A minibinder against a VOC domain-containing protein

The target, a VOC domain-containing protein from Pseudomonadota: MSAPARAFAPTRLQNVYLVAEQPAALHAFYSEALGLSLKFADGERWYQYGVGGGNVSLACREEAAPATSGAVMVFEVADFDGAAERIAAAGGQVLGLRDMGPHGAVLSLRDPEGHVVQLFRRSPPADAKARS

The starting design, a 93-residue helical minibinder: GREEIRRLIEEKIDESAREAQEAAEAGIDEPSPEDAELSQRFYEEYPEEAREFSDALRARVLELYGMPPRPKHVVIAAGKMIRDLQRFLRARQ

Predicted structure:
């Protein structure tokens, strides 16, 4: 049986980021030593690189989900309907939902092994309603 | 000089906050390469003023809209402000 479509099924790997304790020094490693190409930086708060059509980033602690060490995968989803119940039933833990208005919304979770993952839902464009 | 840059930041901060918010509302997912390059050069050439702009912008967006802006939209707003700064400096010559 094929699985039914769900609103929170990932449609794109939006980003993978590391939480950087010393963002500028870590940026120098990834850009100068490893040769990643910077797409943009917001001071020392966020560095974002393009790699093969994907995004890899460095986030200062304030821009990141509360996480231990390691990487945070960010999956883009259409919506969060049913996600909290499905995650909890599968042994995960929803950490919270941050609604950022026009910036979109992020659902943070821990998988059954405690890795922090984020689901990101973008907001519709401001003029989307004009089409109906 | 630097004092003129700070004055322009003060004059434009409300507009910059609206630009960041409008980019978010439009669903813009990434700065243009031009905005990214302008923002990067601003940090390189005027690091103190760039930090001051970033701090002021974040504070103003939070005050007006109830949440801090995303880094990608800060960079877009910075690009717009930097183009205004360049225009201002050319007009003085």
């Amino acid at each position: 049986m094929s699985a039914p479509a769900r609103a929170f099924a990932p449609t794109r790997l939006q980003n993978v980021y590391l939480v950087a304790e010393q963002p500028a020094a870590l940026h120098a490693f990834y850009s100068e030593a490893l040769g990643l190409s910077l797409k943009f930086a917001d001071g020392e708060r966020w560095y974002q690189y393009g790699v093969g059509g994907g995004n890899v980033s460095l986030a200062c602690r304030e821009e990141a989900a509360p996480a231990t060490s390691g990487a945070v995968m960010v999956f883009e989803v259409a919506d969060f309907d049913g996600a909290a119940e499905r995650i909890a039933a599968a042994g995960g833990q929803v950490l919270g939902l941050r609604d950022m208005g026009p910036h979109g919304a992020v659902l943070s979770l821990r998988d059954p092994e405690g890795h922090v993952v984020q689901l990101f839902r973008r907001s519709p464009p401001a003029d989307a309603k004009a089409r109906s | 000089g630097r004092e003129e840059i700070r004055r322009l930041i003060e004059e434009k901060i409300d507009e910059s906050a609206r630009e960041a918010q409008e980019a978010a509302e439009a669903g813009i997912d990434e700065p243009s390469p031009e905005d990214a390059e302008l923002s990067q050069r601003f940090y390189e050439e005027y690091p103190e003023e760039a930090r001051e702009f970033s701090d002021a912008l974040r504070a103003r967006v939070l005050e007006l809209y109830g949440m801090p802006p995303r880094p990608k939209h800060v960079v877009i707003a910075a690009g717009k402000m930097i183009r205004d700064l360049q225009r201002f400096l050319r007009a003085r010559q």

The site lies mostly on the target's strands and adjoining loops. It includes the stretch from Lys39 to Trp46, the turn from Asp99 to His103, and the basic pair Arg12 and Arg122. All structures and outcomes here are computed rather than measured, so real binding may differ. Each variant is made from, and compared with, the reference, meaning the best design so far. Mutations are always in the binder, and target residues are marked as such.

Does p.Arg58Trp/p.Met67Val weaken binding? Yes, it is predicted to be far weaker, and the reference stays. Arg58, in the third helix, rests against target Arg45 despite their like charges, while loop residue Met67 lies along target Met100, Gly101 and His103. The variant has no reliable bound structure, so its contacts are unknown. Tryptophan may be too bulky or valine too short, but the two effects cannot be separated.

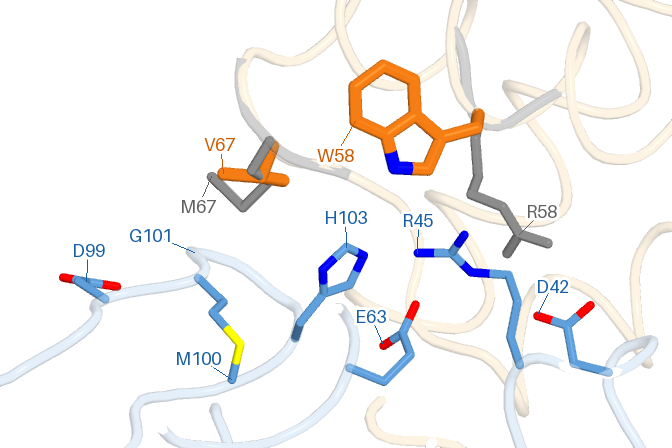
The p.Arg58Trp/p.Met67Val variant laid onto the reference's pose near target Arg45, Glu63, Met100 and His103, with old side chains gray, new ones orange and target residues blue. Here and below, any dashes link polar atoms that lie close in one sampled model; some don't hold up in repeat predictions, and the text doesn't count them.

How is binding affected by p.Met67Arg/p.Arg70Gln? Positively, in the prediction, and this variant becomes the reference. Arg67 keeps methionine's contact with target Met100 and Gly101, and adds a salt bridge to target Asp99 and a hydrogen bond to its backbone. Gln70, in the same loop, still touches target His103 but leaves Met100. Binder Lys72 and His73 now meet target His103, while binder Ala24 slips away from it. Arginine's long stem and charged tip plausibly suit a turn that is both greasy and acidic, though either mutation may contribute.

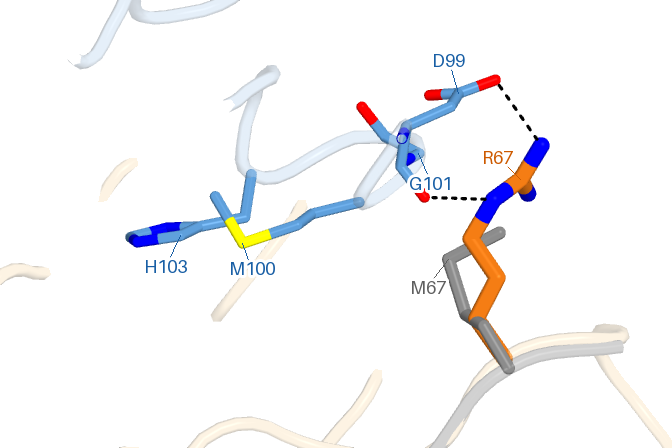
The p.Met67Arg mutation beside target Asp99, Met100, Gly101 and His103.

Is p.Gln21Phe/p.Glu30Lys/p.His73Phe predicted to be the better binder? No, it is predicted to be far worse, with no dependable placement on the target, and it is dropped. In the reference, Gln21 only grazes target Pro102, His73 leans on target His103, and loop residue Glu30 forms a salt bridge with target Lys39. Lysine at 30 would turn that attraction into repulsion, a likely cause, although the phenylalanines may also matter.

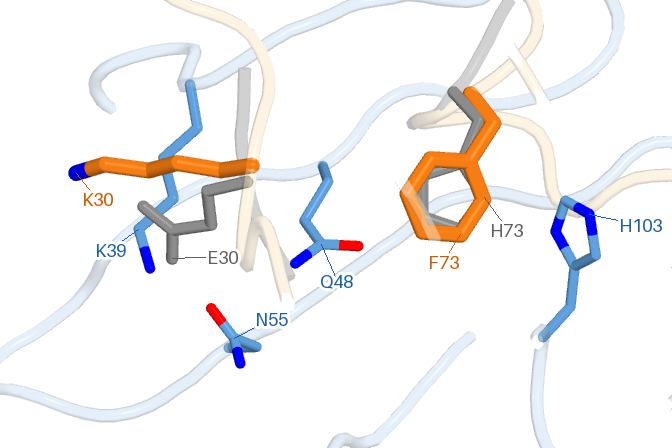
The p.Glu30Lys/p.His73Phe mutations with target Lys39, Gln48, Asn55 and His103.

Will the target be bound less tightly after p.Ala24Arg/p.Glu30Arg? Yes, much less tightly by prediction, so the reference stands. No trustworthy complex emerges. Position 30 again offers a positive charge to target Lys39. Meanwhile Ala24, in the first helix, sits at the edge of target Pro102 and His103, where a long arginine may not fit.

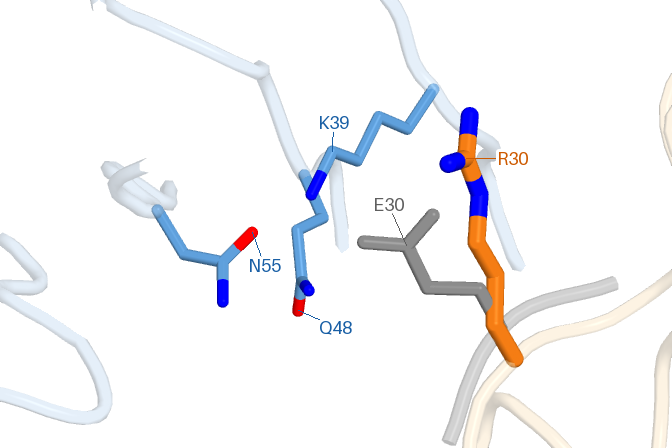
The p.Glu30Arg mutation with target Lys39, Gln48 and Asn55.

Should p.Glu30Gln/p.Gln40Trp/p.Pro71Ile be considered a downgrade? Yes, a large predicted downgrade, with no credible binding arrangement, and it is discarded. Glutamine keeps the shape of Glu30 but lacks its charge. Gln40, in the second helix, only skims target Leu38 and Ala41. Pro71 opens the fourth helix and nestles against target Asp42, Trp46 and Glu63, where a compact ring may fit better than a branched chain. Any of these changes could be responsible.

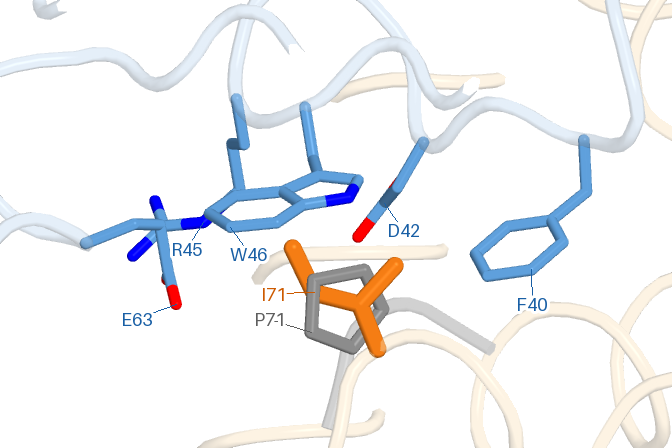
The p.Pro71Ile mutation near target Asp42, Trp46 and Glu63.

Does p.Glu25Val/p.Pro31Leu make this a weaker binder? Yes, much weaker in the model, and it is not kept. Val25 still touches target Pro102 but loses the contact and backbone hydrogen bond that Glu25 makes with target Ala126. Leu31 meets target Phe40 just as proline does. Elsewhere, binder Glu30 loses its packing against target Lys39, and binder Lys72 leaves target His103. New contacts, including a hydrogen bond from binder Ser54 to target Asp42, do not make up the difference. Valine's poor helix propensity or the loss of proline's rigidity may shift the loop that follows the first helix.

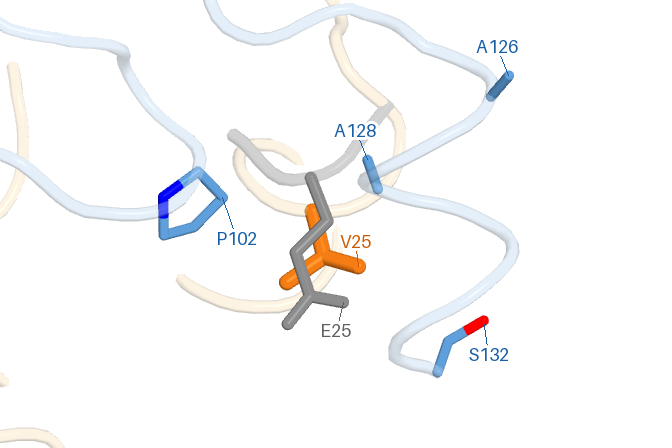
The p.Glu25Val mutation near target Pro102 and Ala126.

How does binding respond to p.Glu25Asn/p.His73Val/p.Val75Ile? Very negatively, according to the prediction, which leaves the reference in place. Asn25 hardly reaches target Pro102 and loses target Ala126. In the fourth helix, Val73 maintains contact with target His103, and Ile75 adds target Ala41 to its contact with Asp42, while binder Lys72 parts from target His103. Asparagine, like valine, is shorter than glutamate and less at home in a helix, so position 25 is a reasonable suspect.

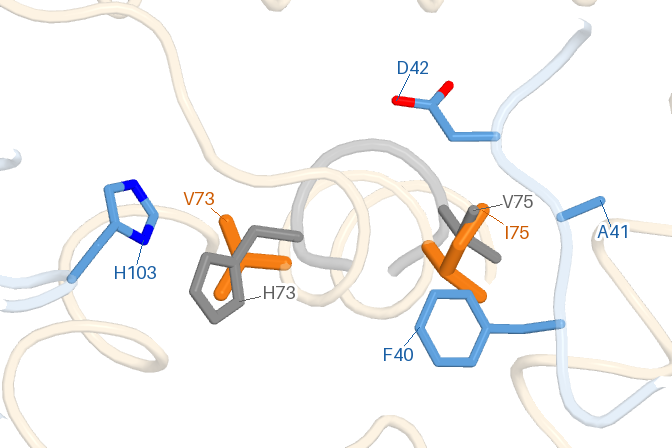
The p.His73Val/p.Val75Ile mutations with target Phe40, Ala41, Asp42 and His103.

Is p.Gly1Gln/p.Asp29Glu/p.Lys72Pro expected to be the better binder? Yes, it is predicted better and becomes the reference. Position 1 makes no lasting target contact either way. Glu29 preserves aspartate's salt bridges with target Arg12 and Arg122, although it comes near the like charge of target Glu76. Pro72 stays against target Phe40 but gives up His103, and binder Gln70 gains contact with target Met100. Glutamate may reach the arginines more comfortably, and proline may steady the start of the fourth helix, but neither is tested alone.

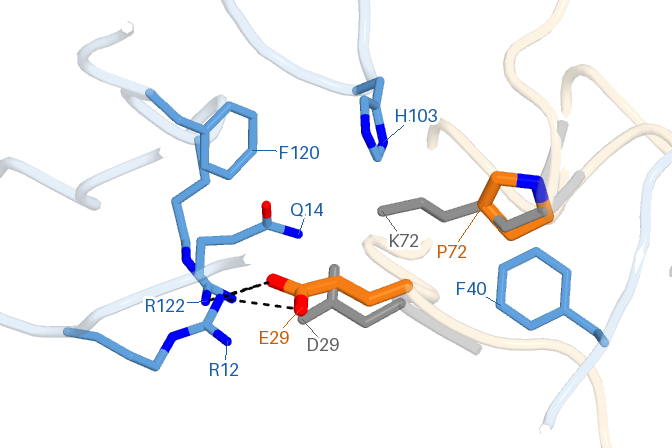
The p.Asp29Glu/p.Lys72Pro mutations with target Arg12, Phe40, His103 and Arg122.

Will the target be held less tightly after p.Ile28Val/p.His73Tyr? No, about equally tightly in the prediction, and the reference is retained. Loop position 28 has no persistent contact with either side chain. Tyr73 lies against target His103, as histidine does, and adds a hydrogen bond to it. An exposed hydrogen bond often gains little, because it replaces bonds to water.

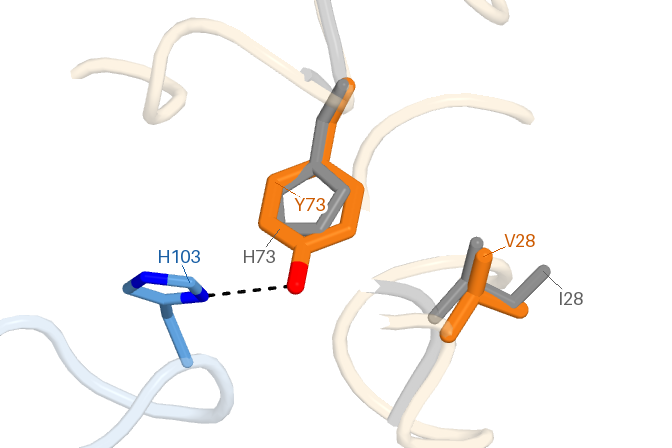
The p.Ile28Val/p.His73Tyr mutations, with target His103.

Would p.Glu19Val/p.His73Tyr count as a step down? No, it is predicted to be essentially a lateral move, and it is not adopted. Position 19, in the first helix, stays clear of the target. Tyr73 repeats its hydrogen bond with target His103, and binder Val75 picks up target Phe40, without evident benefit.

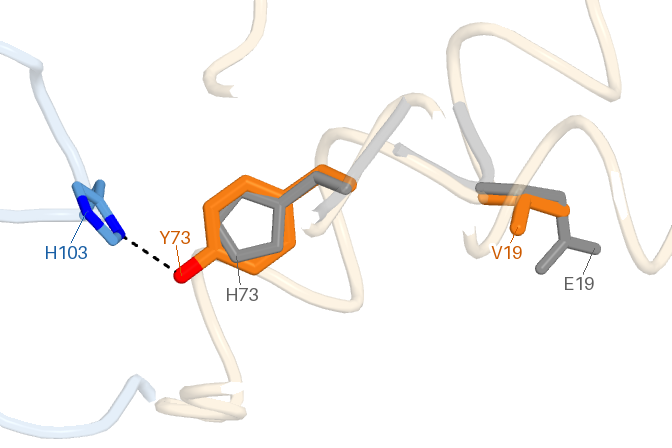
The p.Glu19Val/p.His73Tyr mutations, with target His103.

Does p.Ala24Ile/p.Glu29Arg/p.Ala36Glu weaken binding? Yes, severely by prediction, and the variant is set aside with no convincing bound structure. Arginine at 29 would face target Arg12 and Arg122, replacing salt bridges with repulsion. Ala24 now touches target Pro102, and Ala36, in the second helix, touches target Phe40. Isoleucine could crowd the first contact, and glutamate would press a charge against the aromatic ring at the second.

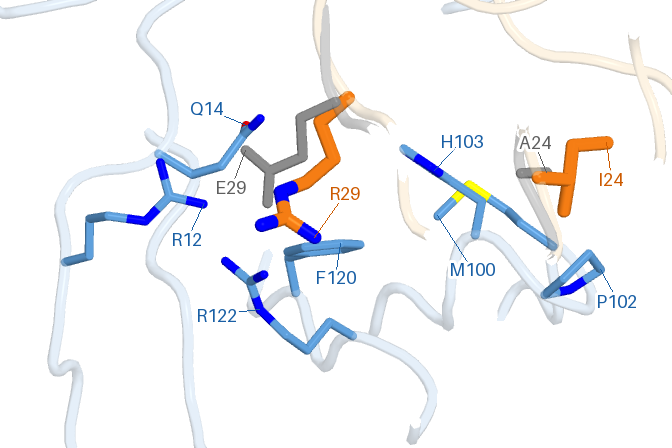
The p.Ala24Ile/p.Glu29Arg mutations laid onto the reference's pose, near target Arg12, Pro102 and Arg122.

How is binding affected by p.Tyr46Phe/p.Ser54Gly? It isn't, really, in the model, so the reference is unchanged. Loop position 46 has no steady hold on the target with or without its hydroxyl. Ser54, in the third helix, only brushes target Asp42 and Arg45, and glycine forgoes even that, while binder Tyr43 gains contact with target Glu44. These marginal contacts seem to carry little weight.

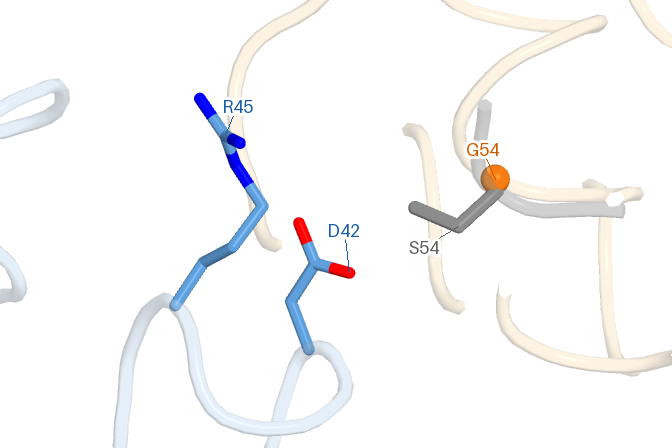
The p.Ser54Gly mutation beside target Asp42 and Arg45.

Is p.Asp35Gln/p.Tyr46Phe/p.His73Tyr predicted to be the better binder? No, it is predicted comparable and is not carried forward. Positions 35 and 46 remain off the interface. Tyr73 again hydrogen bonds to target His103, and binder Val75 again reaches target Phe40. The same result with different accompanying mutations suggests that tyrosine is simply tolerated at 73.

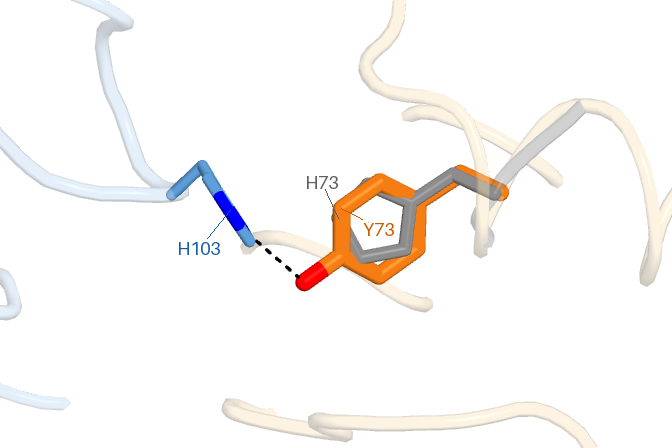
The p.His73Tyr mutation beside target His103.

Will the target be bound less tightly after p.Glu48Asp/p.Arg51Lys? No, the computed binding is about the same, and the reference stays. Both mutations preserve charge in the third helix, and neither position engages the target consistently before or after.

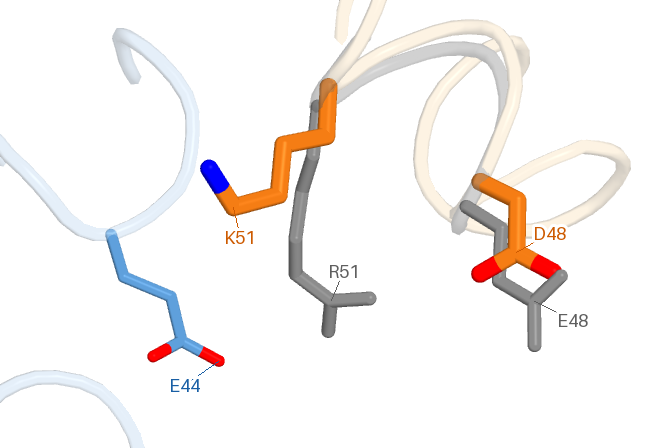
The p.Glu48Asp/p.Arg51Lys mutations, with target Glu44.

Should p.Ala24Met/p.Gln70Lys/p.Pro71Trp be considered a downgrade? Yes, a steep one in the prediction, and it is not kept. The model cannot place this variant with confidence. Methionine adds bulk beside target Pro102, and tryptophan adds much more where Pro71 fits against target Asp42, Trp46 and Glu63. Lysine replaces the glutamine touching target Met100 and His103, though the starting design accommodates a positive charge there. Crowding is the likelier explanation.

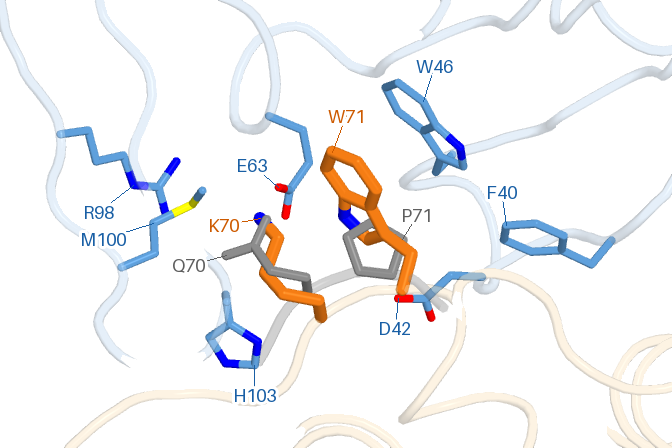
The p.Gln70Lys/p.Pro71Trp mutations with target Asp42, Trp46, Glu63, Met100 and His103.

Does p.Ala24Glu/p.Arg51Met/p.Arg67Lys make this a weaker binder? Yes, it is expected to be far weaker, and the reference holds. Position 51 still makes no steady contact. Glu24 leaves target Pro102 and merely skirts Met100, His103 and Ser123. Lys67 retains only target Met100, losing the salt bridge and hydrogen bond with target Asp99. Binder Glu25 moves from target Pro102 to His103, and binder Gln70 loses its contacts. Lysine may be unable to copy arginine's broad bonding tip, or the larger residue at 24 may displace this whole patch.

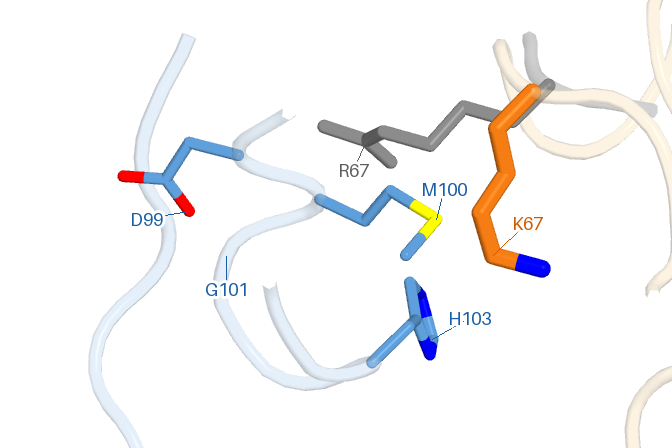
The p.Arg67Lys mutation beside target Asp99, Met100, Gly101 and His103.

How does binding respond to p.Ala24His/p.Glu25Val/p.Arg51Lys? Very negatively in the prediction, so the variant is dropped. His24 trades target Pro102 for Met100 and His103, and Val25 also leaves that proline, keeping only glancing contacts nearby. Binder Arg67, though unchanged, loses its salt bridge with target Asp99 and its contact with target Gly101. Lys51 stays off the interface and was tolerated earlier, so the first-helix mutations probably disturb the grip on the target's turn.

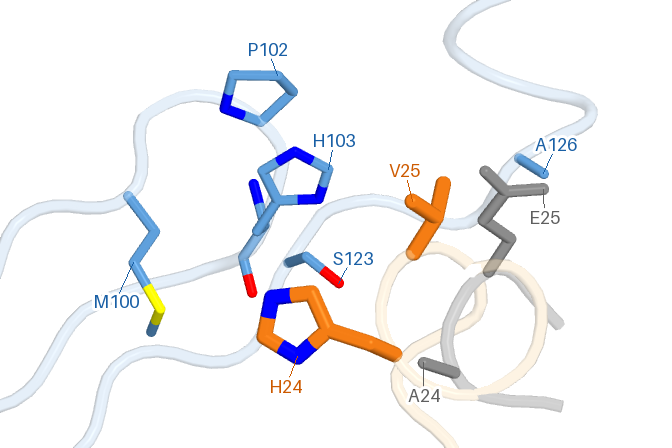
The p.Ala24His/p.Glu25Val mutations near target Met100, Pro102, His103 and Ala126.

The best design overall carries p.Gly1Gln/p.Asp29Glu/p.Met67Arg/p.Arg70Gln/p.Lys72Pro. It is predicted to bind far better than the starting design, with a confidently modelled interface.

Its sequence is: QREEIRRLIEEKIDESAREAQEAAEAGIEEPSPEDAELSQRFYEEYPEEAREFSDALRARVLELYGRPPQPPHVVIAAGKMIRDLQRFLRARQ

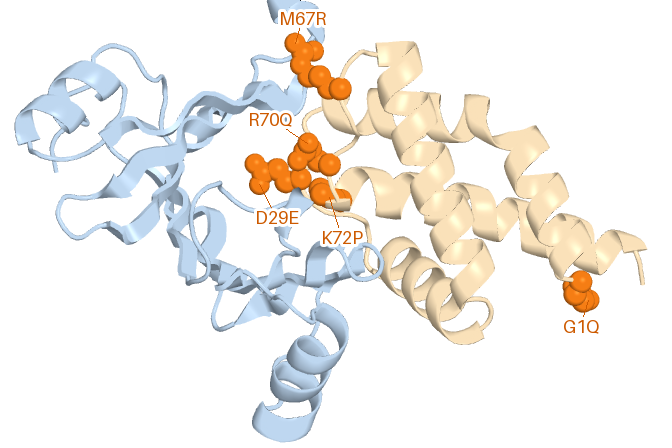
The whole final complex, with the target pale blue, the binder pale orange and side chains that differ from the start shown as orange spheres.

The predictions favor a binder that complements this target's charges. That means an acid at binder position 29 for target Arg12 and Arg122, glutamate at 30 for target Lys39 and Gln48, and arginine at 67 for target Asp99. Binder Arg58 also pairs with target Glu63 in the final model.

They favor compact side chains where the surfaces meet closely: binder Ala24 against target Pro102, binder Pro31, Ala36 and Pro72 around target Phe40, binder Pro71 against target Trp46, and binder Val74 and Val75 by target Asp42. Binder Glu25 and Gln70 complete the hold on the target's turn, and position 73 accepts histidine or tyrosine.

The predictions argue against enlarging binder position 24 or 71, shortening 25, reversing the charge at 29 or 30, neutralizing 30, or putting valine or lysine at 67. Because every variant combines mutations, these are inferences from patterns rather than isolated effects. Mild changes away from the interface make little predicted difference.